# Fitting a nanobody to a mixed polar and hydrophobic site on a DUF3718 protein

The site on this DUF3718 domain-containing protein from Alteromonadales posed a problem of mixed chemistry. A modest hydrophobic patch lay among serines, acidic side chains and basic ones, so a binder had to cover it while compensating any polar groups it took out of water. All structures and binding outcomes described here were computed, and none was measured.

The target sequence: MKIRAALLSLFISSSALSGELVRGATIEEVANTASNLKVFYIKVKGGNGPCANRSIIFPASQAPSPEAYERAFSIALAAAASGKKIRAHNYIDDDCHGAGFIGMFSE

The starting nanobody: EVQLVESGGGLVQPGRSLTLSCAASGFTVRSYLMGWYRQAPGKQRELVAAILKKDINYADSVKGRFTISRDNAKNSIYLQMNSLRPEDTALYYCARHDFDPDDPDYKYWGQGTQVTVSS

This is the structural model for those sequences.
Amino acid sequence: MKIRAALLSLFISSSALSGELVRGATIEEVANTASNLKVFYIKVKGGNGPCANRSIIFPASQAPSPEAYERAFSIALAAAASGKKIRAHNYIDDDCHGAGFIGMFSE
Amino acid sequence: EVQLVESGGGLVQPGRSLTLSCAASGFTVRSYLMGWYRQAPGKQRELVAAILKKDINYADSVKGRFTISRDNAKNSIYLQMNSLRPEDTALYYCARHDFDPDDPDYKYWGQGTQVTVSS
Repeated sequence: MKIRAALLSLFISSSALSGELVRGATIEEVANTASNLKVFYIKVKGGNGPCANRSIIFPASQAPSPEAYERAFSIALAAAASGKKIRAHNYIDDDCHGAGFIGMFSE
Repeated sequence: EVQLVESGGGLVQPGRSLTLSCAASGFTVRSYLMGWYRQAPGKQRELVAAILKKDINYADSVKGRFTISRDNAKNSIYLQMNSLRPEDTALYYCARHDFDPDDPDYKYWGQGTQVTVSS
């Protein structure tokens, strides 16, 4: 039955929502915290996803390595300075406060 | 309403241990940067330990002696304090950082619980 298989595929593809926090947003602000924790956050405008128009927090432990965390901070600064759109991802859970990845689009 | 309630303070002898608890309500501790701060008489309030997800930071003066932890089921954070010294005598506060860029400071504080380390 193609309807049953198609419905299961669409609803099970909710795994395509797993980890993607936002896509196509711009950065309004990049900030650190007062806690001396290795963490930064961004405030985003627009885009799609559960964290659109929200703050997205990048704790160092959520990145795959310390180097990946530092690169994420650099990408966030570049995207904020250029106004380019971004996407963000959480490798561990679906929390907007647990991002480990940011990508900047050229357009 | 966000509330933080510290407990577990008391008078202890040097070298002994004490566990502080902070029960949170109105939010989930799992998702927030939480911290322990302390203030001794005549001194500024200082960070003791902070936790966000698996990231933990300690003040140098307590590293190796104090351990911050989180119990998501009880919506609580803890501070295990081992090898206590008289210099650890202070009022200890639990705090939550607010991740709003318009208000970047710790916004919520508990009432404090007193720890006194004395012979």

Residues were numbered sequentially along each chain, without an antibody numbering scheme. Each variant was made from, and compared with, the best design up to that point, called the current lead.

## CDR2, CDR1 and the target's acidic loop

The first variant, I to P at position 51 in CDR2, ranked worse than the starting design. Binder I51 had only grazed target L37, so there was little direct contact to lose, yet the variant could not be placed reliably on the target. Proline lacks an amide hydrogen and restricts the backbone, and it may have distorted the approach to the CDR2 loop.

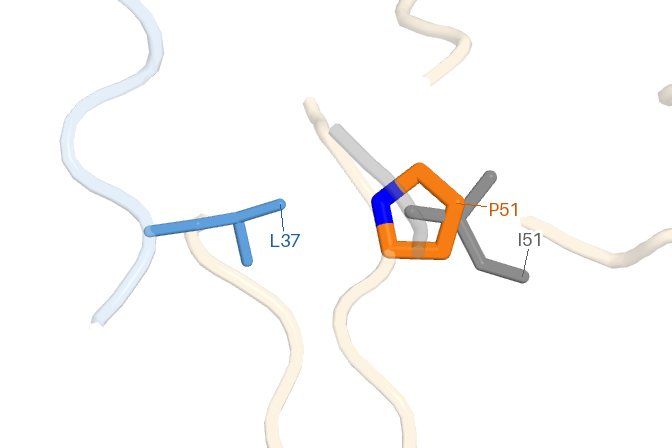
I to P at position 51 is overlaid on the earlier pose near target L37, with the old side chain gray, the new one orange and the target blue. Each close-up shows one of several predicted models, with close polar atoms joined by dashes; only those that persist from model to model count as bonds in the text.

With K to P at position 53, also in CDR2, predicted affinity fell. Binder K53 had formed salt bridges with D93 and D95 in a target loop and rested against target Q62. The variant had no dependable pose, but proline could offer neither the reach nor the positive charge that suited those carboxylates.

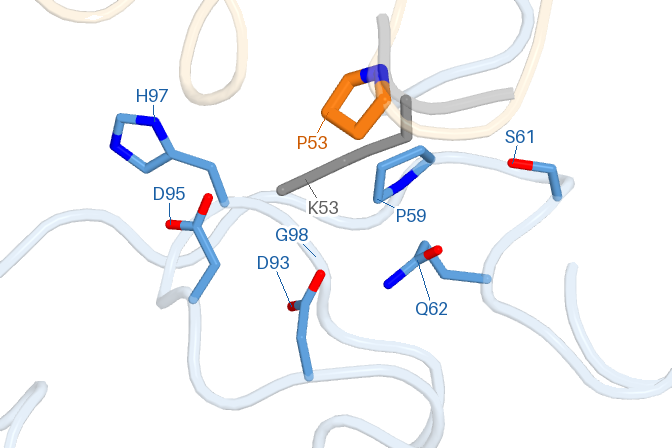
K to P at position 53 is laid onto the earlier pose, with target Q62, D93, D95 and H97.

Changing R to Y at position 30 in CDR1 was predicted to be beneficial, and this variant became the current lead. The arginine's salt bridge with target D93 gave way to a hydrogen bond from tyrosine to the same residue. A charge pair can be worth little when water competes for it, and the less flexible tyrosine may have held D93 at a lower cost in mobility.

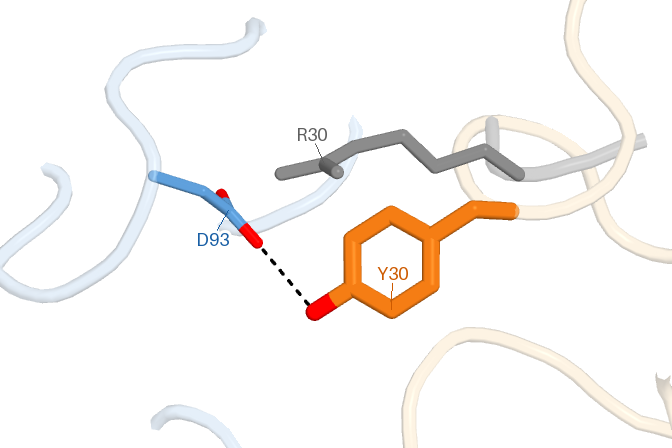
R to Y at position 30 is shown beside target D93.

## The target's helix and neighbouring strands

Computed binding went down sharply with D to Y at position 55 in CDR2. Binder D55 had lain against target P59 and S61, hydrogen bonding to both the backbone and the side chain of that helical serine. A small carboxylate is well shaped for this arrangement, which a bulky ring probably could not reproduce, although the variant's placement was too uncertain to tell.

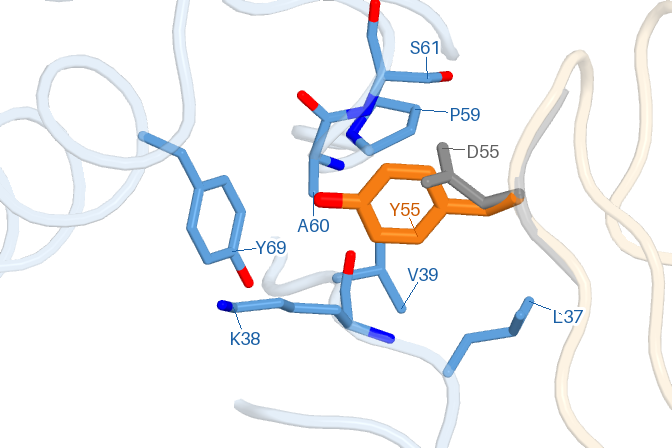
D to Y at position 55 is overlaid on the earlier pose, among target L37, V39, P59 and S61.

The variant with N to L at position 57 in CDR2 ranked worse. Leucine still lay against target N36 and L37, but the asparagine's hydrogen bond to the backbone of target S35 was gone. Binder L33, L47 and A50 also lost contact with target T33, S35 and L37, respectively. A new salt bridge from binder D100 to target K43 apparently did not make up for this looser fit along the loop.

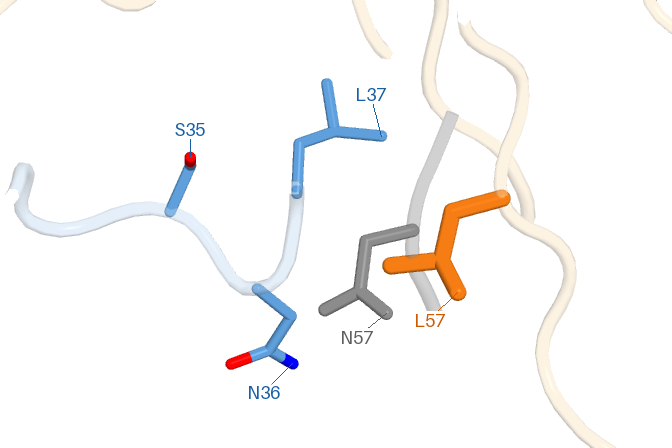
N to L at position 57 appears with target S35, N36 and L37.

In CDR3, F to I at position 99 gave weaker predicted binding. Binder F99 had covered target T33, Y41 and I57, while its backbone hydrogen bonded to target S55. No trustworthy pose emerged for the variant. Isoleucine branches close to the backbone and may have fitted this part of the loop poorly.

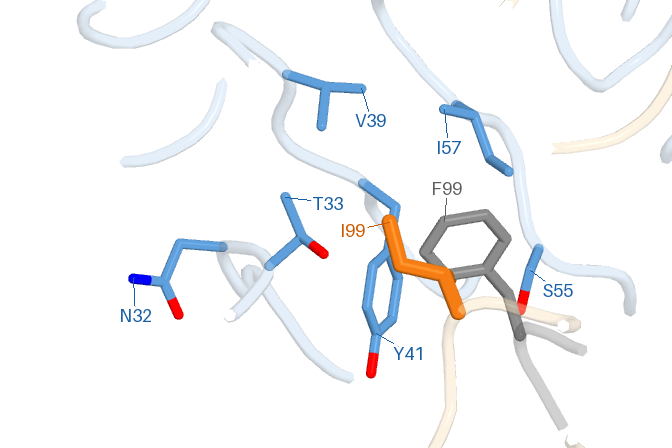
F to I at position 99 is shown with target T33, Y41, S55 and I57.

The next variant combined Y to M at position 30, K to A at position 54 and D to L at position 55, and it ranked far worse. In the current lead, Y30 had hydrogen bonded to target D93 and D55 to target S61, which binder K54 only brushed. The new side chains were all nonpolar and ill suited to those bonds. The complex could not be modelled with confidence, and no single replacement could be assigned the loss.

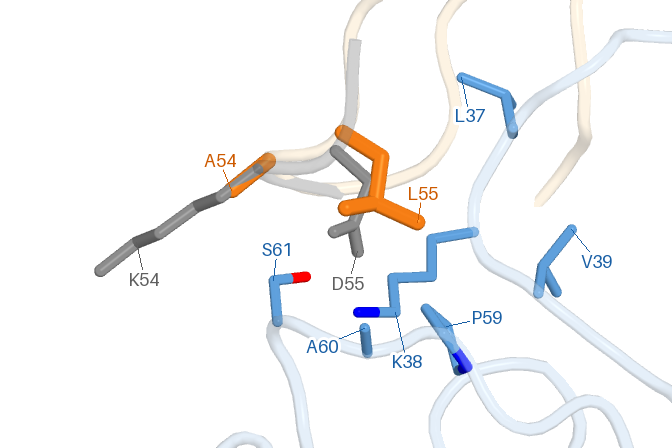
D to L at position 55 and K to A at position 54 are drawn near target P59, A60 and S61.

The replacement of P to S at position 101 in CDR3 was predicted to be neutral, so the current lead was kept. Proline had made marginal contact with target K43, whereas serine engaged it through a backbone hydrogen bond. Binder D100 gained hydrogen bonds to target S55, but binder F99 came away from target T33. The polar gains and the lost packing may have roughly cancelled.

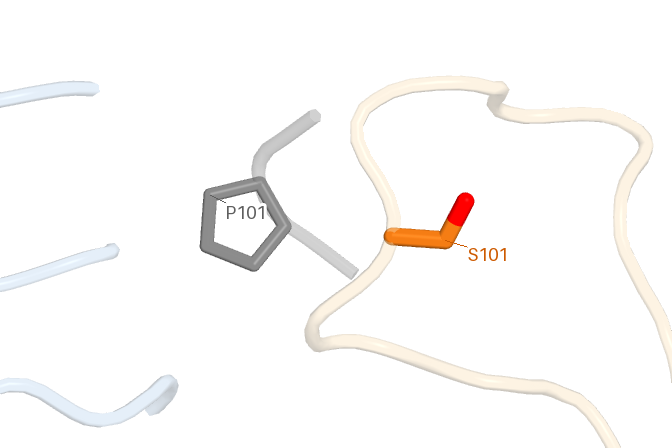
P to S at position 101 is shown with the old binder laid onto the new pose and no target residue close enough to draw.

## The loop around target L37 and the CDR2 contacts

Predicted affinity rose with L to I at position 33 in CDR1, which joined Y30 in the current lead. Leucine had touched target T33, S35 and L37. Isoleucine kept T33 and L37, and binder K53 gained a contact with target G98. The different branching may have seated the binder more favorably, though the contacts alone did not clearly explain the gain.

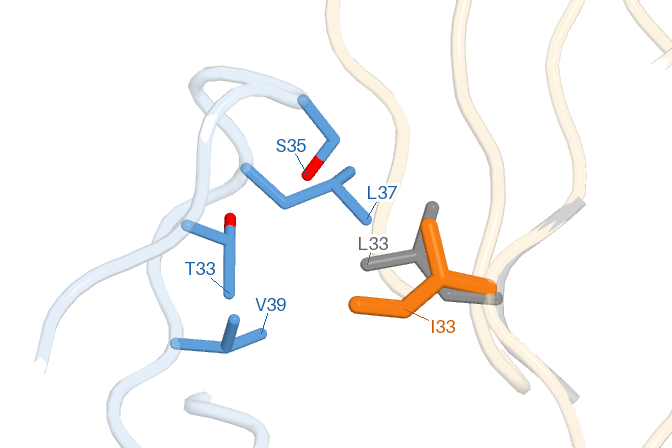
L to I at position 33 is shown among target T33, S35, L37 and V39.

Together, I to L at position 33, K to Q at position 53 and F to A at position 99 were predicted to be strongly deleterious, and they left the binding mode unresolved. The first undid the preceding gain. The second removed the charge that had paired with target D93 and D95, and the third removed the ring that had rested on target T33, Y41 and I57. Their shares of the loss could not be separated.

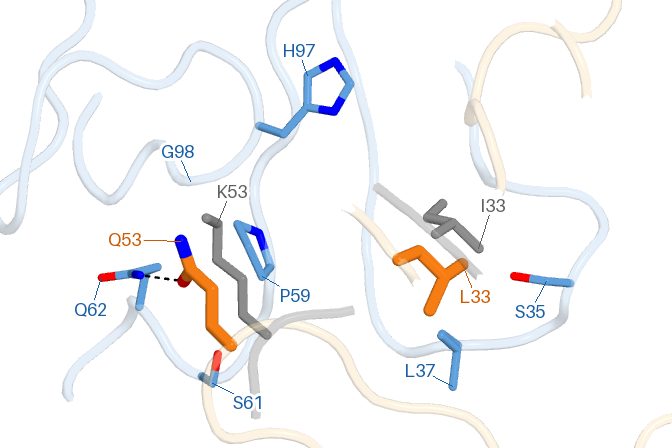
K to Q at position 53 and I to L at position 33 appear with target S35, L37, Q62 and G98.

A variant carrying Y to K at position 30, D to N at position 55 and P to D at position 101 ranked far worse. The original residues had contacted target D93, S61 and K43, respectively. On paper, the new lysine and aspartate complemented nearby target charges, and asparagine preserved the shape of binder D55. Even so, no convincing complex was predicted, which suggested that matching charge or shape residue by residue was not enough.

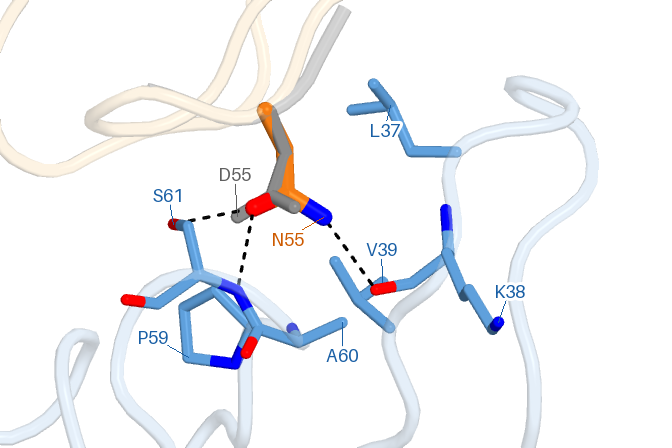
D to N at position 55 is drawn beside target V39, P59, A60 and S61.

On its own, K to H at position 53 sent computed binding far down. Lysine had extended past target Q62 and G98 while pairing with D93 and D95. Histidine is shorter and mostly uncharged at neutral pH, and its variant had no secure placement. As with proline and glutamine here, the result was consistent with a need for a long, positively charged side chain.

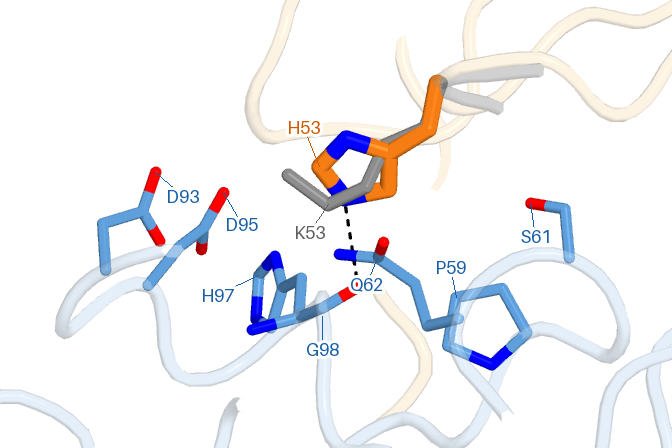
K to H at position 53 is shown with target Q62, D93, D95 and G98.

Predicted binding was much weaker after D to W at position 55. Aspartate had been tucked against target S61, bonding to its backbone and hydroxyl, while tryptophan yielded no credible pose. Like tyrosine, it was probably too large and lacked the compact hydrogen bond acceptors that suited the serine.

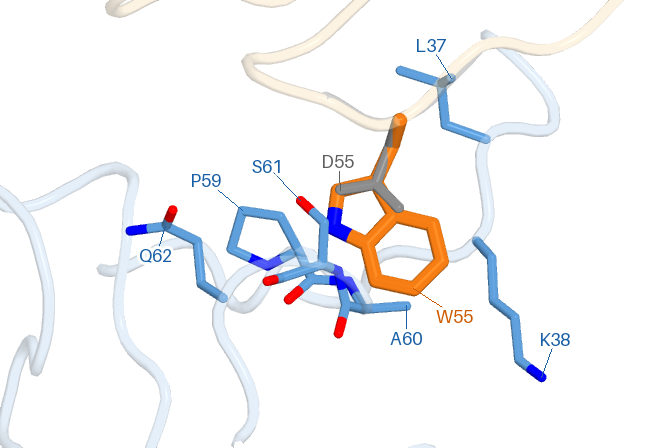
D to W at position 55 is laid onto the earlier pose near target K38, P59, S61 and Q62.

With L to Y at position 52 in CDR2, predicted affinity fell steeply. Binder L52 had made a hydrophobic contact with target P59. The tyrosine's contacts could not be established, but a longer, rigid side chain with a polar tip may have crowded this spot and disturbed the adjacent binder K53.

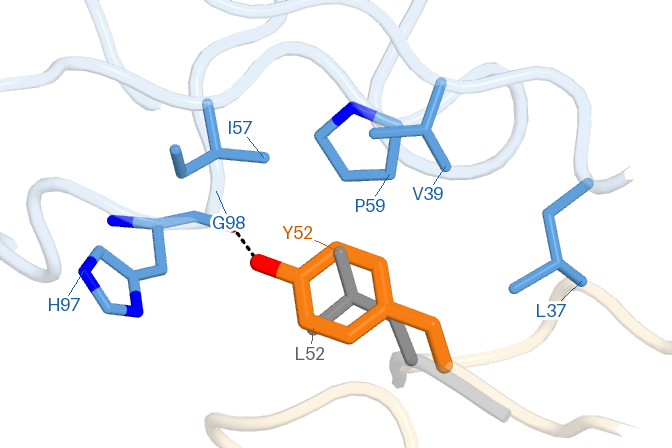
L to Y at position 52 appears among target L37, V39, I57, P59 and H97.

## The CDR3 loop and the CDR2 turn

Combining K to G at position 54, F to P at position 99 and P to S at position 101 gave a variant that ranked far better, and all three passed into the current lead. Where lysine had only skimmed target S61, G54 made a backbone hydrogen bond to it. Binder P99 gave up target T33 and Y41, kept I57, and added contact with H97 and a backbone hydrogen bond to S55. Binder S101 exchanged packing against target K43 for a backbone hydrogen bond. Between them, the unchanged binder D100 formed a salt bridge with target R54 and bonded to the backbone of target S55.

Adding a glycine and relocating a proline plausibly let both loops take shapes that better matched the target. No replacement could take the credit alone, and serine at position 101 had been neutral by itself in an earlier background.

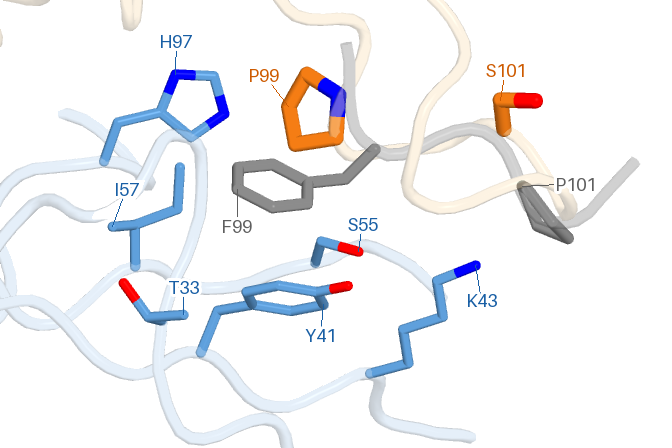
F to P at position 99 and P to S at position 101 are shown with target Y41, K43, S55, I57 and H97.

The replacement of D to P at position 55 was predicted to be deleterious and was not kept. Proline settled against target L37, V39 and P59, but the hydrogen bonds to S61 disappeared. Binder L52 and K53 gained contacts with target I57 and H97, respectively, and binder N57 bonded to the backbone of target S35. These additions seemed to be worth less than the aspartate's hold on the serine.

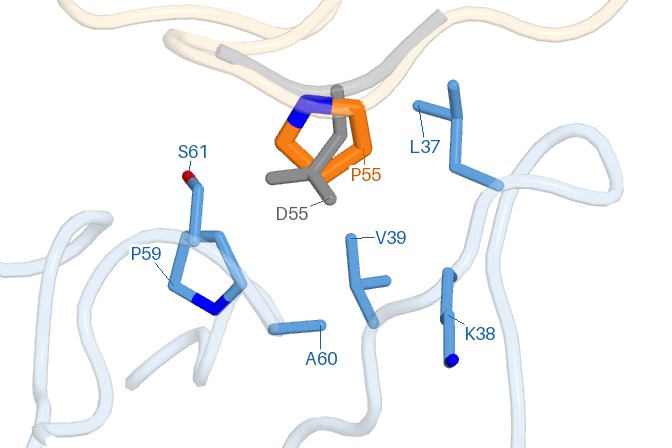
D to P at position 55 is drawn with target L37, V39, P59 and S61.

## The interface as a whole

The best design carried Y30, I33, G54, P99 and S101. It ranked far better than the start, and its interface was predicted with confidence.

Its sequence: EVQLVESGGGLVQPGRSLTLSCAASGFTVYSYIMGWYRQAPGKQRELVAAILKGDINYADSVKGRFTISRDNAKNSIYLQMNSLRPEDTALYYCARHDPDSDDPDYKYWGQGTQVTVSS

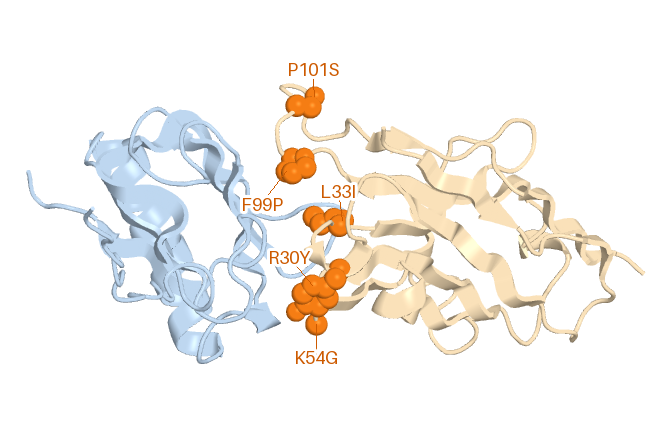
The whole final complex is shown with the target pale blue, the binder pale orange and the side chains that differ from the start as orange spheres.

The predictions favored a binder anchored through CDR2, with a long cationic side chain at position 53 for target D93 and D95, and a small carboxylate at position 55 for target S61. Beside these, they preferred leucine at position 52 against target P59 and a polar asparagine at position 57 along the loop bearing target N36 and L37. In CDR1, they favored a hydrogen-bonding tyrosine at position 30 for target D93 and isoleucine at position 33 for target L37. Binder S31 and Y32 also engaged the acidic loop but were never varied. Glycine at 54, proline at 99 and serine at 101 were favored as a set, which brought backbone hydrogen bonds and paired binder D100 with target R54.

The predictions argued against aromatic bulk at binder positions 52 and 55, proline at 51, 53 or 55, isoleucine at 99, and loss of the charge at 53. They also disfavored trading a well-placed hydrogen bond at position 55 or 57 for a more hydrophobic side chain.